# Reading a minibinder interface, one design at a time

The surface covered by this 68-residue minibinder was a patch of helices and adjoining loops, with hydrophobic and charged side chains close together. It belonged to a 3-hydroxyisobutyrate dehydrogenase-like NAD-binding domain-containing protein from Pentapetalae, and the sequence below may represent a single domain. Nothing was measured in the laboratory: all structures and binding effects are computational predictions.

Target: MGRCTYMGEVGCGQSCKIANQMVGSANLVGLSEALTFAEHAGLDLKSVLNGIRGGAEGNMIIELFGERMIERDFRSGGFVEYLVKDLGMGLDVVESEDEGVCALPSAALYKNLFSAMIANGDAKLGLQALITVIERLNGIHKSQASTQVVNCDGC

Starting binder: GNYPVSKELMEELIEYFRSIGLKVDDVTITKGKFEMTRAEARALLSDAMDEGMDDDEAFKYVLFQAAS

Modelled complex:
């Protein structure tokens, strides 16, 4: 992670940012699936989250997003479009024949999952709302807590 | 990035980091094995503002980048 903050060379900083996006995406997808699995298995989600926190390295995504996934607090702003753009840029570079052959199957999957979040109309939600994409794949349909209250009920 | 991050905006970011349990001294921002410098955080914040993010988006972008 320290190397990805090098700012002295044109292009190097952008490539580091894209690499960080890939790692962060992996963590968010993994967390979303872990919590979906845990709920299906009847486990207490906060206890599961606390157990996962046991590894500190690479777990800041868990610290920042895990409780909000459980509490369904999705109101953080629409960062996902920037993430999809960065993942797309990384995939375009490695899929270029000029750069040789490089396969990034997980990054392609992550881009598709976050793109589905956008397609679902959730581009303005925080990245932790990716869990709703995972839930939909499994036939789980829950109210989104950050969605505006429907005006017709007026409650 | 090119966006000039004000002292006030940087202090807001630092207060946000502290509110979520990060330790911030004169040079570094830490929690457990997580570490970044304040200079790195400022540079990431500048990048986020260049992209047109609001403060809330930008702060989370900075953490997401650093945590990844």
């Amino acid at each position: 992670m320290g190397r990805c903050t090098y700012m002295g060379e044109v292009g190097c900083g952008q490539s580091c940012k894209i690499a960080n996006q890939m790692v962060g995406s992996a963590n968010l997808v993994g967390l979303s699936e872990a919590l979906t699995f845990a709920e299906h298995a009847g486990l207490d989600l906060k206890s599961v989250l606390n157990g996962i926190r046991g590894g500190a390295e690479g777990n800041m995504i868990i610290e920042l997003f895990g409780e909000r996934m459980i509490e369904r607090d999705f109101r953080s702003g629409g960062f996902v479009e920037y993430l999809v753009k960065d993942l797309g840029m990384g995939l375009d570079v490695v899929e270029s024949e000029d750069e040789g052959v490089c396969a990034l199957p997980s990054a392609a999957l992550y881009k598709n999952l976050f793109s589905a979040m956008i397609a679902n109309g959730d581009a303005k939600l925080g990245l932790q709302a990716l869990i709703t994409v995972i839930e939909r794949l499994n036939g789980i349909h829950k109210s989104q807590a950050s969605t505006q209250v429907v005006n017709c009920d007026g409650c | 990035g090119n966006y000039p991050v004000s002292k006030e905006l940087m202090e807001e970011l630092i207060e946000y980091f502290r509110s979520i349990g990060l330790k911030v001294d004169d040079v570094t921002i830490t929690k457990g094995k997580f570490e970044m410098t304040r200079a790195e955080a400022r540079a990431l914040l500048s990048d986020a503002m260049d992209e047109g993010m609001d403060d809330d988006e930008a702060f989370k972008y900075v953490l997401f980048q650093a945590a990844s």

The binder made most of its contacts through its third helix. Each design introduced mutations into the template, meaning the best binder so far, and was compared with it. Mutations always refer to the binder.

## 1. K60N+Y61W

In the third helix, Lys60 lay near the like charge of target Arg68, and Tyr61 packed on target Phe79. Replacing both left predicted stability about the same, and the template was retained.

Asn60 hydrogen-bonded to target Arg68 and the Ser76 backbone, while Trp61 spread over target Gln21, Phe79 and Tyr82. Binder Asp47, however, lost its salt bridge to target Lys17, so gains and losses may have cancelled.

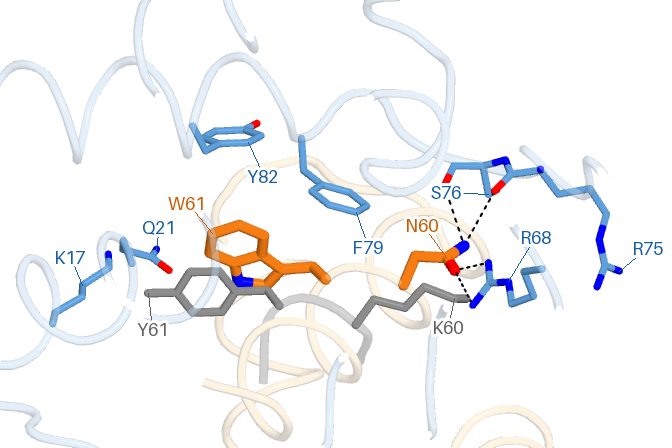
K60N+Y61W near target Gln21, Arg68, Ser76, Phe79 and Tyr82, with old side chains in gray, new ones in orange and target residues in blue. The close-ups each come from a single predicted structure, whose polar contacts are dashed; the discussion ignores those that don't recur across predictions.

## 2. E51I

Glu51, in the second helix, packed on target Tyr82 and formed a salt bridge with target Lys85. Isoleucine here was predicted to destabilize the complex and was not kept.

The model found no reliable binding arrangement. Isoleucine cannot pair with a lysine's charge, so the missing salt bridge was a plausible cause.

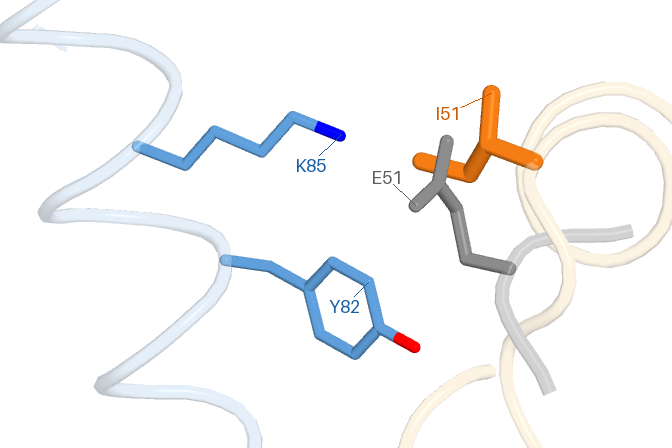
E51I beside target Tyr82 and Lys85.

## 3. A43F+A66R

Ala43 in the second helix had no consistent target contact, and Ala66 in the third only grazed target Met1. With both enlarged, the design performed about as well as the template in silico and was set aside.

Phe43 reached target Gly8 and Arg66 brushed target Asn20, but binder Gln65 lost its hold on target Lys17. Extra bulk at the margins apparently offered no net benefit.

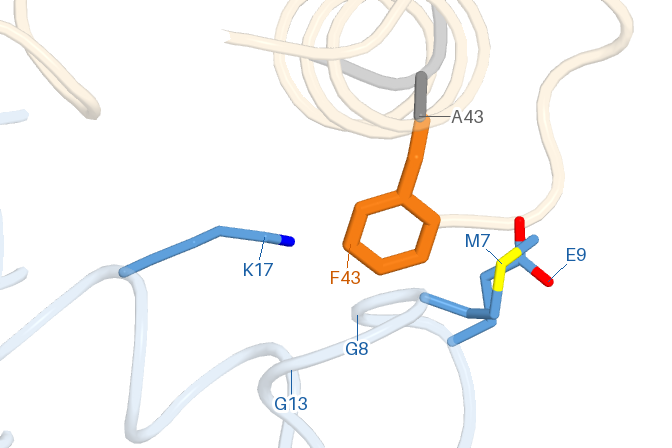
A43F near target Met7, Gly8, Glu9, Gly13 and Lys17.

## 4. F64Y+S68M

Phe64, in the third helix, sat in a pocket lined by target Gln21, Gly24, Leu28, Ile61, Phe65, Phe79 and Leu127. The terminal Ser68 hydrogen-bonded to the backbone of target Asn20 and Gly24. By the model, the double mutant was far less likely to bind, and it was discarded.

Its placement on the target was uncertain. Tyrosine may have forced a hydroxyl into greasy surroundings, and methionine lacks serine's hydrogen-bonding group, but the two effects could not be separated.

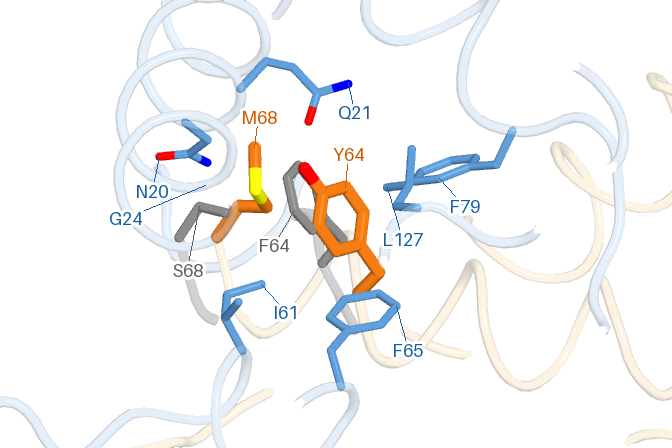
F64Y+S68M among target Asn20, Gln21, Gly24, Ile61, Phe65, Phe79 and Leu127.

## 5. M53W

Met53, in the loop before the third helix, rested on target Tyr82. The tryptophan variant underperformed in silico, leaving the template unchanged.

No dependable complex emerged. A flexible methionine can mould itself to an aromatic neighbour, whereas the rigid indole may have been too large for the space.

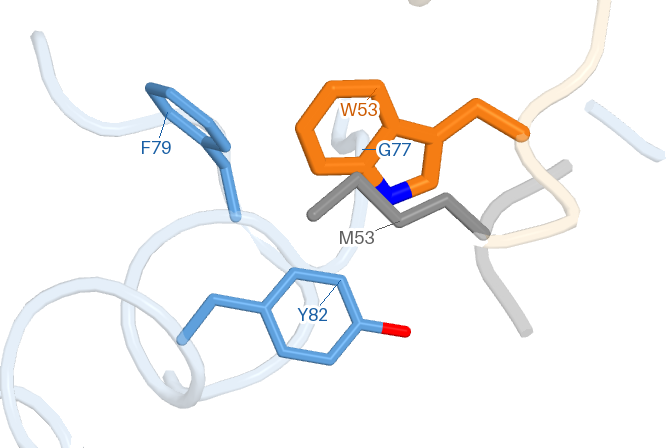
M53W near target Gly77, Phe79 and Tyr82.

## 6. F64H

This time only Phe64 changed, in its pocket among target Leu28, Ile61, Phe65 and their neighbours. Histidine was predicted to destabilize the complex severely and was rejected.

The model could not settle the binder on the target. Histidine preserves a flat ring but is smaller and polar, which suggested that the pocket needed hydrophobicity as well as shape.

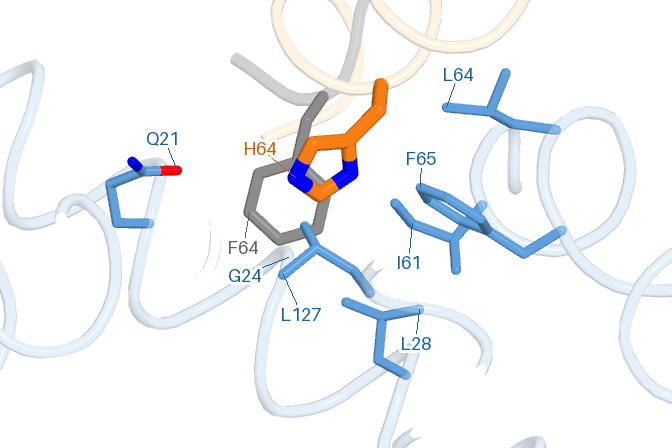
F64H surrounded by target Gln21, Gly24, Leu28, Ile61, Leu64, Phe65 and Leu127.

## 7. F64R

Arginine next replaced the same pocket-filling phenylalanine. This design fell far below the template in silico and was also dropped.

Again there was no trustworthy arrangement. Burying a charge means stripping away its water, and the pocket lining offered no acidic partner to repay that likely cost.

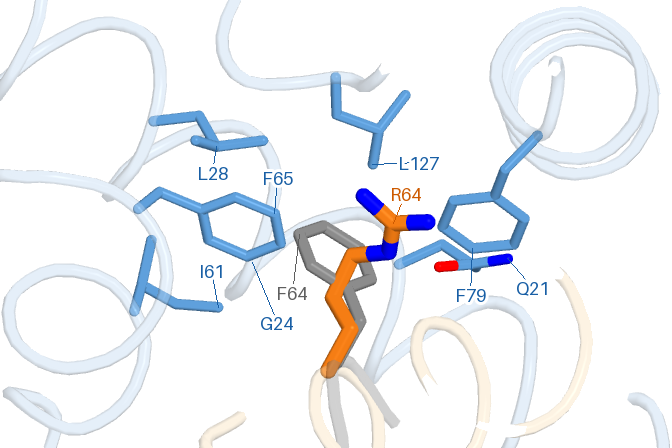
F64R, overlaid on the template's pose, among target Gln21, Gly24, Leu28, Ile61, Phe65, Phe79 and Leu127.

## 8. G52W

Gly52, in the loop after the second helix, made only glancing contact with target Tyr82. Tryptophan made binding much less likely, by the model, so glycine stayed.

The binder could not be positioned with confidence. Glycine permits backbone turns that other residues resist, so the mutation may have strained the loop or simply crowded the target.

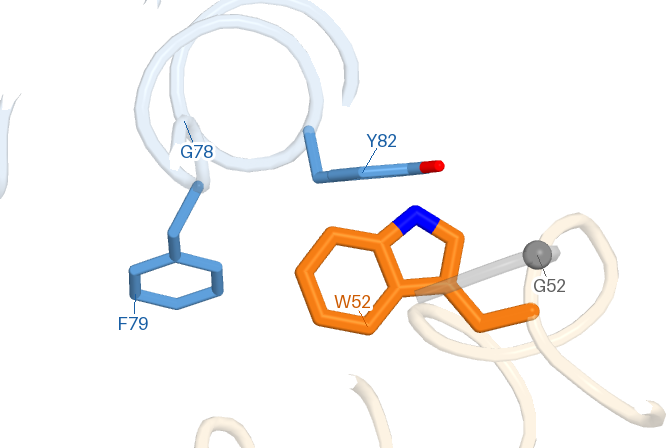
G52W, overlaid on the template's pose, near target Gly78, Phe79 and Tyr82.

## 9. Q65M

Gln65, in the third helix, packed on target Lys17 and hydrogen-bonded to its backbone and to target Asn20. Methionine was predicted to stabilize the complex, and this design became the template.

Met65 packed on target Lys17 and Gln21 without those hydrogen bonds. Both target side chains have hydrocarbon stems, and covering them may have been worth more than polar bonds that compete with water.

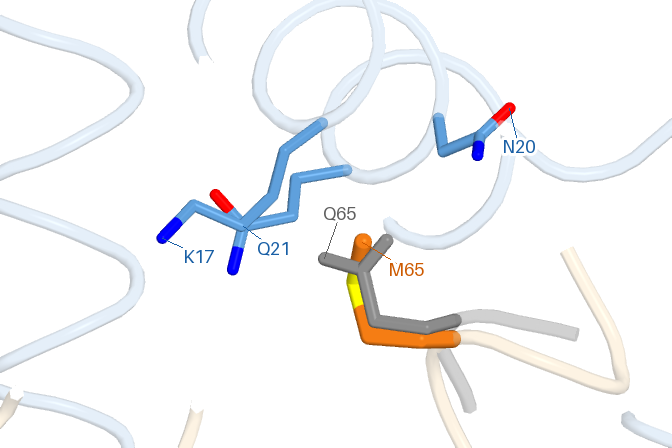
Q65M beside target Lys17, Asn20 and Gln21.

## 10. M49K+K60E

Met49, in the second helix, had no regular target contact. Lys60, still near target Arg68, now packed on target Gly77 and Phe79 and hydrogen-bonded to the Ser76 backbone. The double mutant outperformed the template in silico, and both mutations were carried forward.

Lys49 remained off the interface. Glu60 hydrogen-bonded to the backbone of target Gly78, Phe79 and Leu127, and packed against these loops. Backbone NH groups suit a carboxylate, making Glu60 the likelier contributor, although this design alone could not establish that.

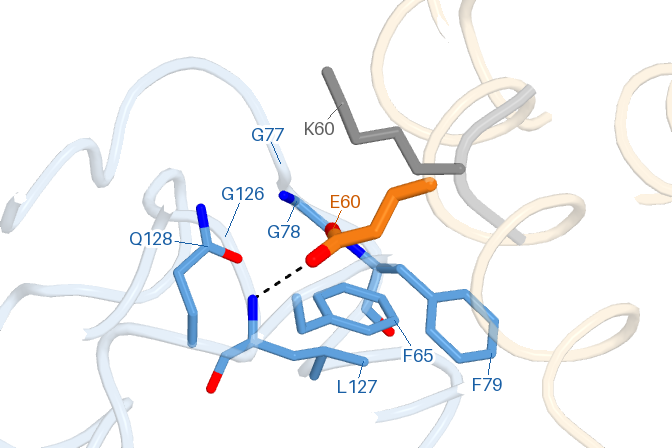
K60E among target Phe65, Gly77, Gly78, Phe79, Gly126, Leu127 and Gln128.

## 11. L22V

Leu22, in a loop, had packed on target Met60. Shortening it to valine made the binder neither more nor less likely to bind, by the model, and leucine was retained.

Val22 only skimmed target Met60, suggesting that this peripheral contact contributed little.

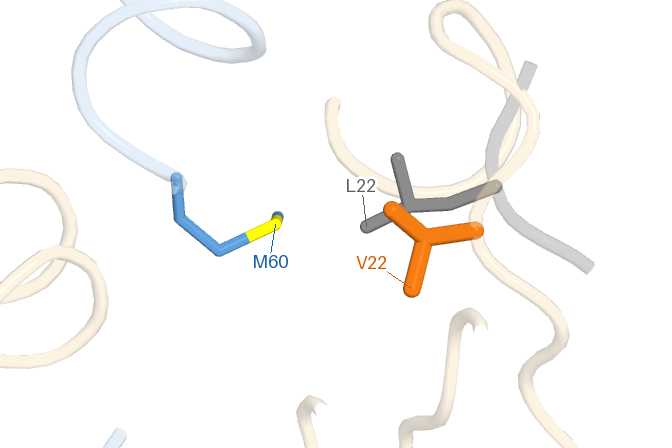
L22V next to target Met60.

## 12. E12K+V27E

Neither Glu12 in the first helix nor Val27 in a loop touched the target consistently. Together, the mutations were predicted to stabilize the complex, and they entered the template.

Lys12 just reached target Ser76, while Glu27 made no lasting contact. The interface did not explain the gain, and neither mutation could be credited alone.

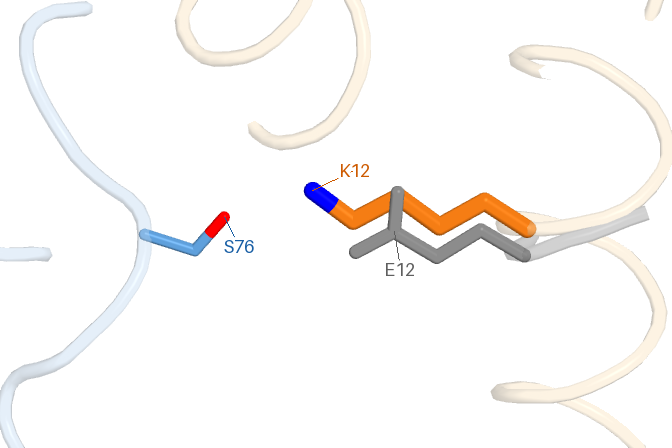
E12K near target Ser76.

## 13. K33E

Lys33, in a loop, lightly touched target Glu57 and Gly58. The charge reversal underperformed in silico and was not adopted.

Glu33 had no persistent target contact. A negative charge near target Glu57 was probably less favorable than a positive one, even without a defined salt bridge.

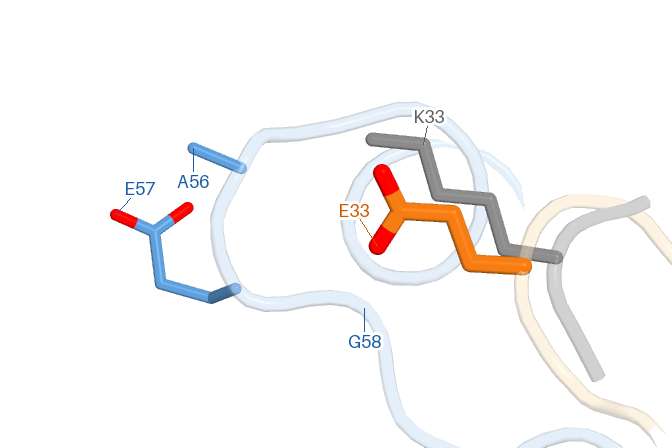
K33E near target Ala56, Glu57 and Gly58.

## 14. I20L+K33Y

Ile20, in the first helix, packed on target Glu63 and Leu64, while Lys33 again bordered target Glu57. The model judged this pair less likely to bind, and the template stood.

Leu20 kept only the contact with target Leu64, and Tyr33 made no stable one. Losing the lysine's charge would fit the previous design too, but reduced packing at position 20 could also have mattered.

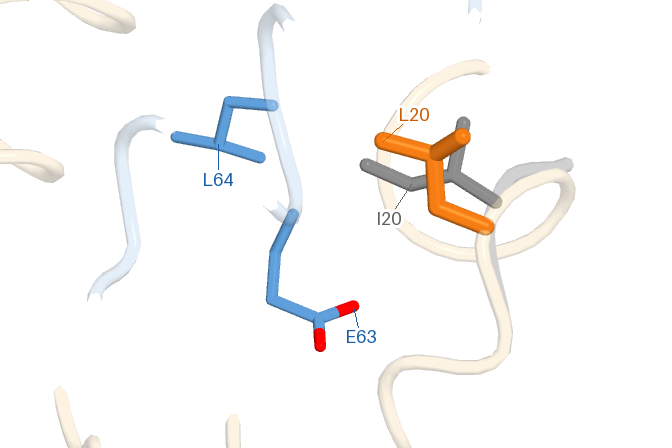
I20L beside target Glu63 and Leu64.

## 15. E60K+M65Q

Both positions reverted to their starting residues. Glu60 had bonded to the backbone of target Gly78, Phe79 and Leu127, while Met65 only brushed target Asn20 and Gln21 in this template. A large destabilization was predicted, and the reversions were rejected.

Lys60 bonded to the target Ser76 backbone and packed on target Gly77, while Gln65 made only faint contacts. The lost glutamate network was a likely cause, with the share due to each mutation unresolved.

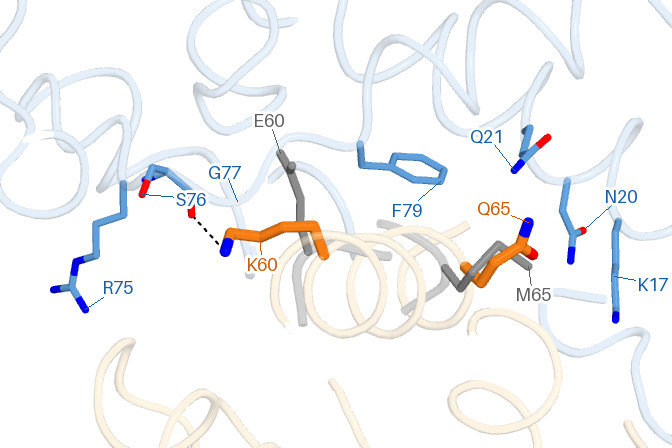
E60K+M65Q near target Lys17, Asn20, Gln21, Arg75, Ser76, Gly77 and Phe79.

## 16. G32S

Gly32, in the loop after the first strand, had no sustained contact with the target. The serine variant underperformed by a wide margin in silico and was abandoned.

Ser32 gained packing on target Glu57, which did not explain the decline. The loop may have needed a backbone conformation favored by glycine.

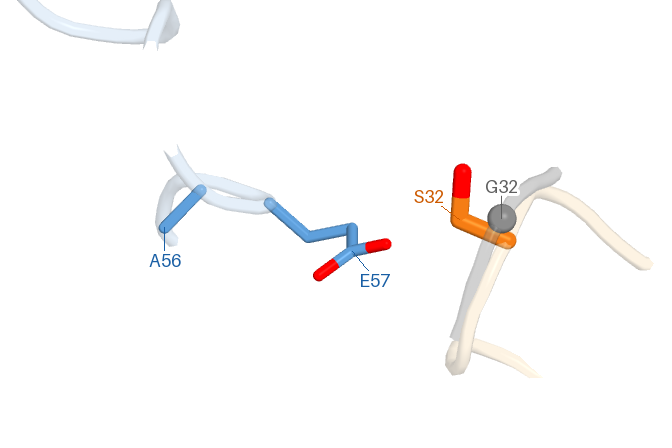
G32S beside target Ala56 and Glu57.

## 17. L63F+F64M

In the third helix, Leu63 packed on target Leu64 and Phe65. Phe64 filled its pocket, here also touching target Ser25 and Leu83. Changing both was predicted to destabilize the complex, so neither mutation was kept.

Phe63 added contact with target Arg68. Met64 stayed in the pocket but lost target Gln21 and Ser25. Unlike the polar replacements, it preserved a defined complex, though it may have filled the space less well than phenylalanine; an effect from Phe63 could not be excluded.

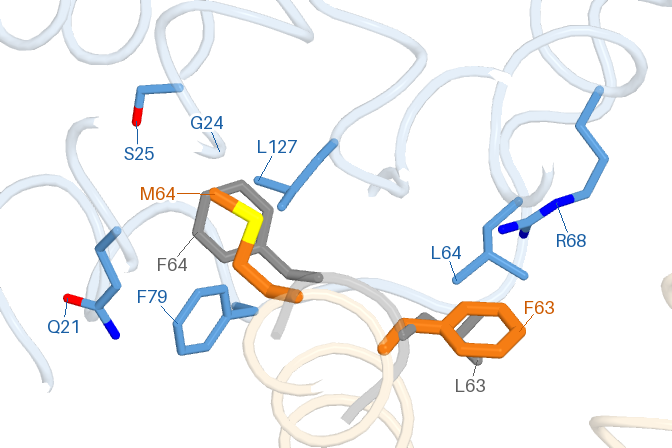
L63F+F64M among target Gln21, Gly24, Ser25, Leu64, Arg68, Phe79 and Leu127.

## 18. E60K

Glu60, with its bonds to the backbone of target Gly78, Phe79 and Leu127, was now reverted alone. Binding became less likely, by the model, and glutamate remained in the template.

Lys60 again reached target Ser76 and Gly77, and binder Phe64 lost contact with target Leu83. This isolated a benefit of glutamate over lysine, probably from accepting backbone hydrogen bonds. The steeper decline in design 15 suggested that Met65 also helped.

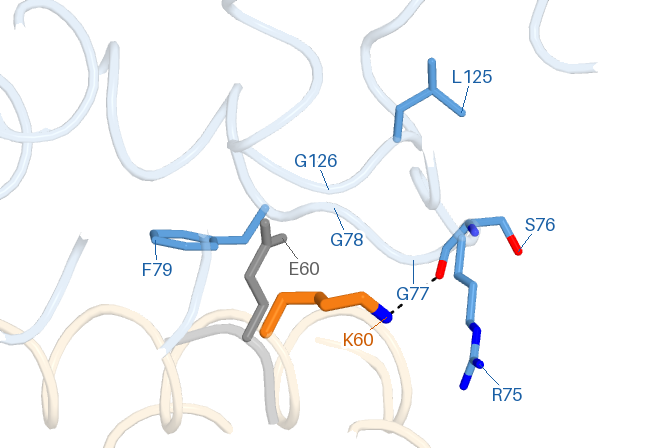
E60K near target Arg75, Ser76, Gly77, Gly78, Phe79, Leu125 and Gly126.

## 19. D54N

Asp54, in the loop before the third helix, had no steady partner on the target. Its neutral counterpart outperformed the template in silico and was adopted.

Asn54 likewise stayed clear of the target, and binder Glu57 lost a salt bridge to target Lys124. The contacts did not account for the improvement; reduced repulsion within this acidic stretch of the binder was one possibility.

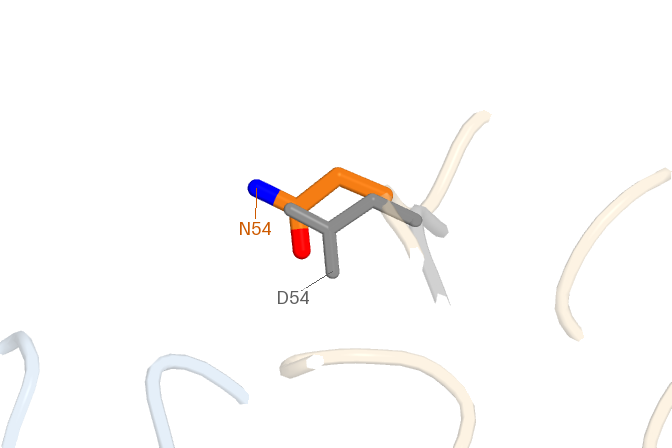
D54N, with no target residue close enough to be drawn.

## What the predictions favor on this target

Design 19 was the best overall, carrying E12K+V27E+M49K+D54N+K60E+Q65M. It far outperformed the starting binder in silico, and its interface was predicted with confidence.

Final binder: GNYPVSKELMEKLIEYFRSIGLKVDDETITKGKFEMTRAEARALLSDAKDEGMNDDEAFEYVLFMAAS

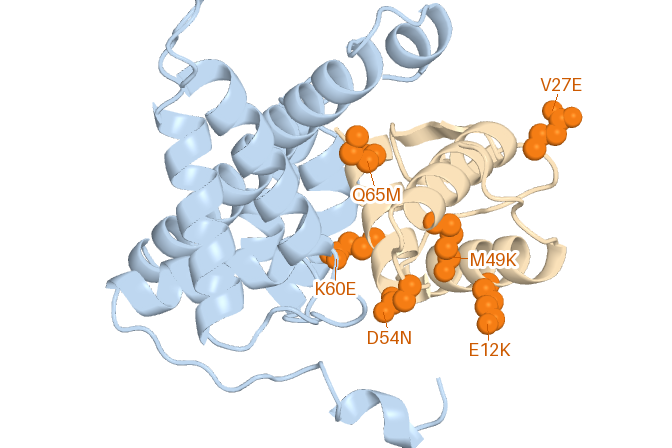
The final complex, with the target in pale blue, the binder in pale orange and side chains that differ from the start as orange spheres.

The predictions favored a third helix anchored by Phe64 in the target's hydrophobic pocket, with Leu63 and Ala67 packing alongside. Position 60 was best served by glutamate, bonding to the backbone of target Gly78, Phe79 and Leu127. Position 65 favored methionine against target Lys17 and Gln21.

Around that core, the model preferred an acid at position 51, paired in the final complex with target Lys17 and Lys85, and a flexible methionine at 53 against target Phe79 and Tyr82. It also favored lysine at 33 near target Glu57, and asparagine over aspartate at 54.

The changes to avoid, according to these predictions, were polar or charged residues at 64, a return to lysine at 60, tryptophan at 53, and replacement of the loop glycines at 32 and 52.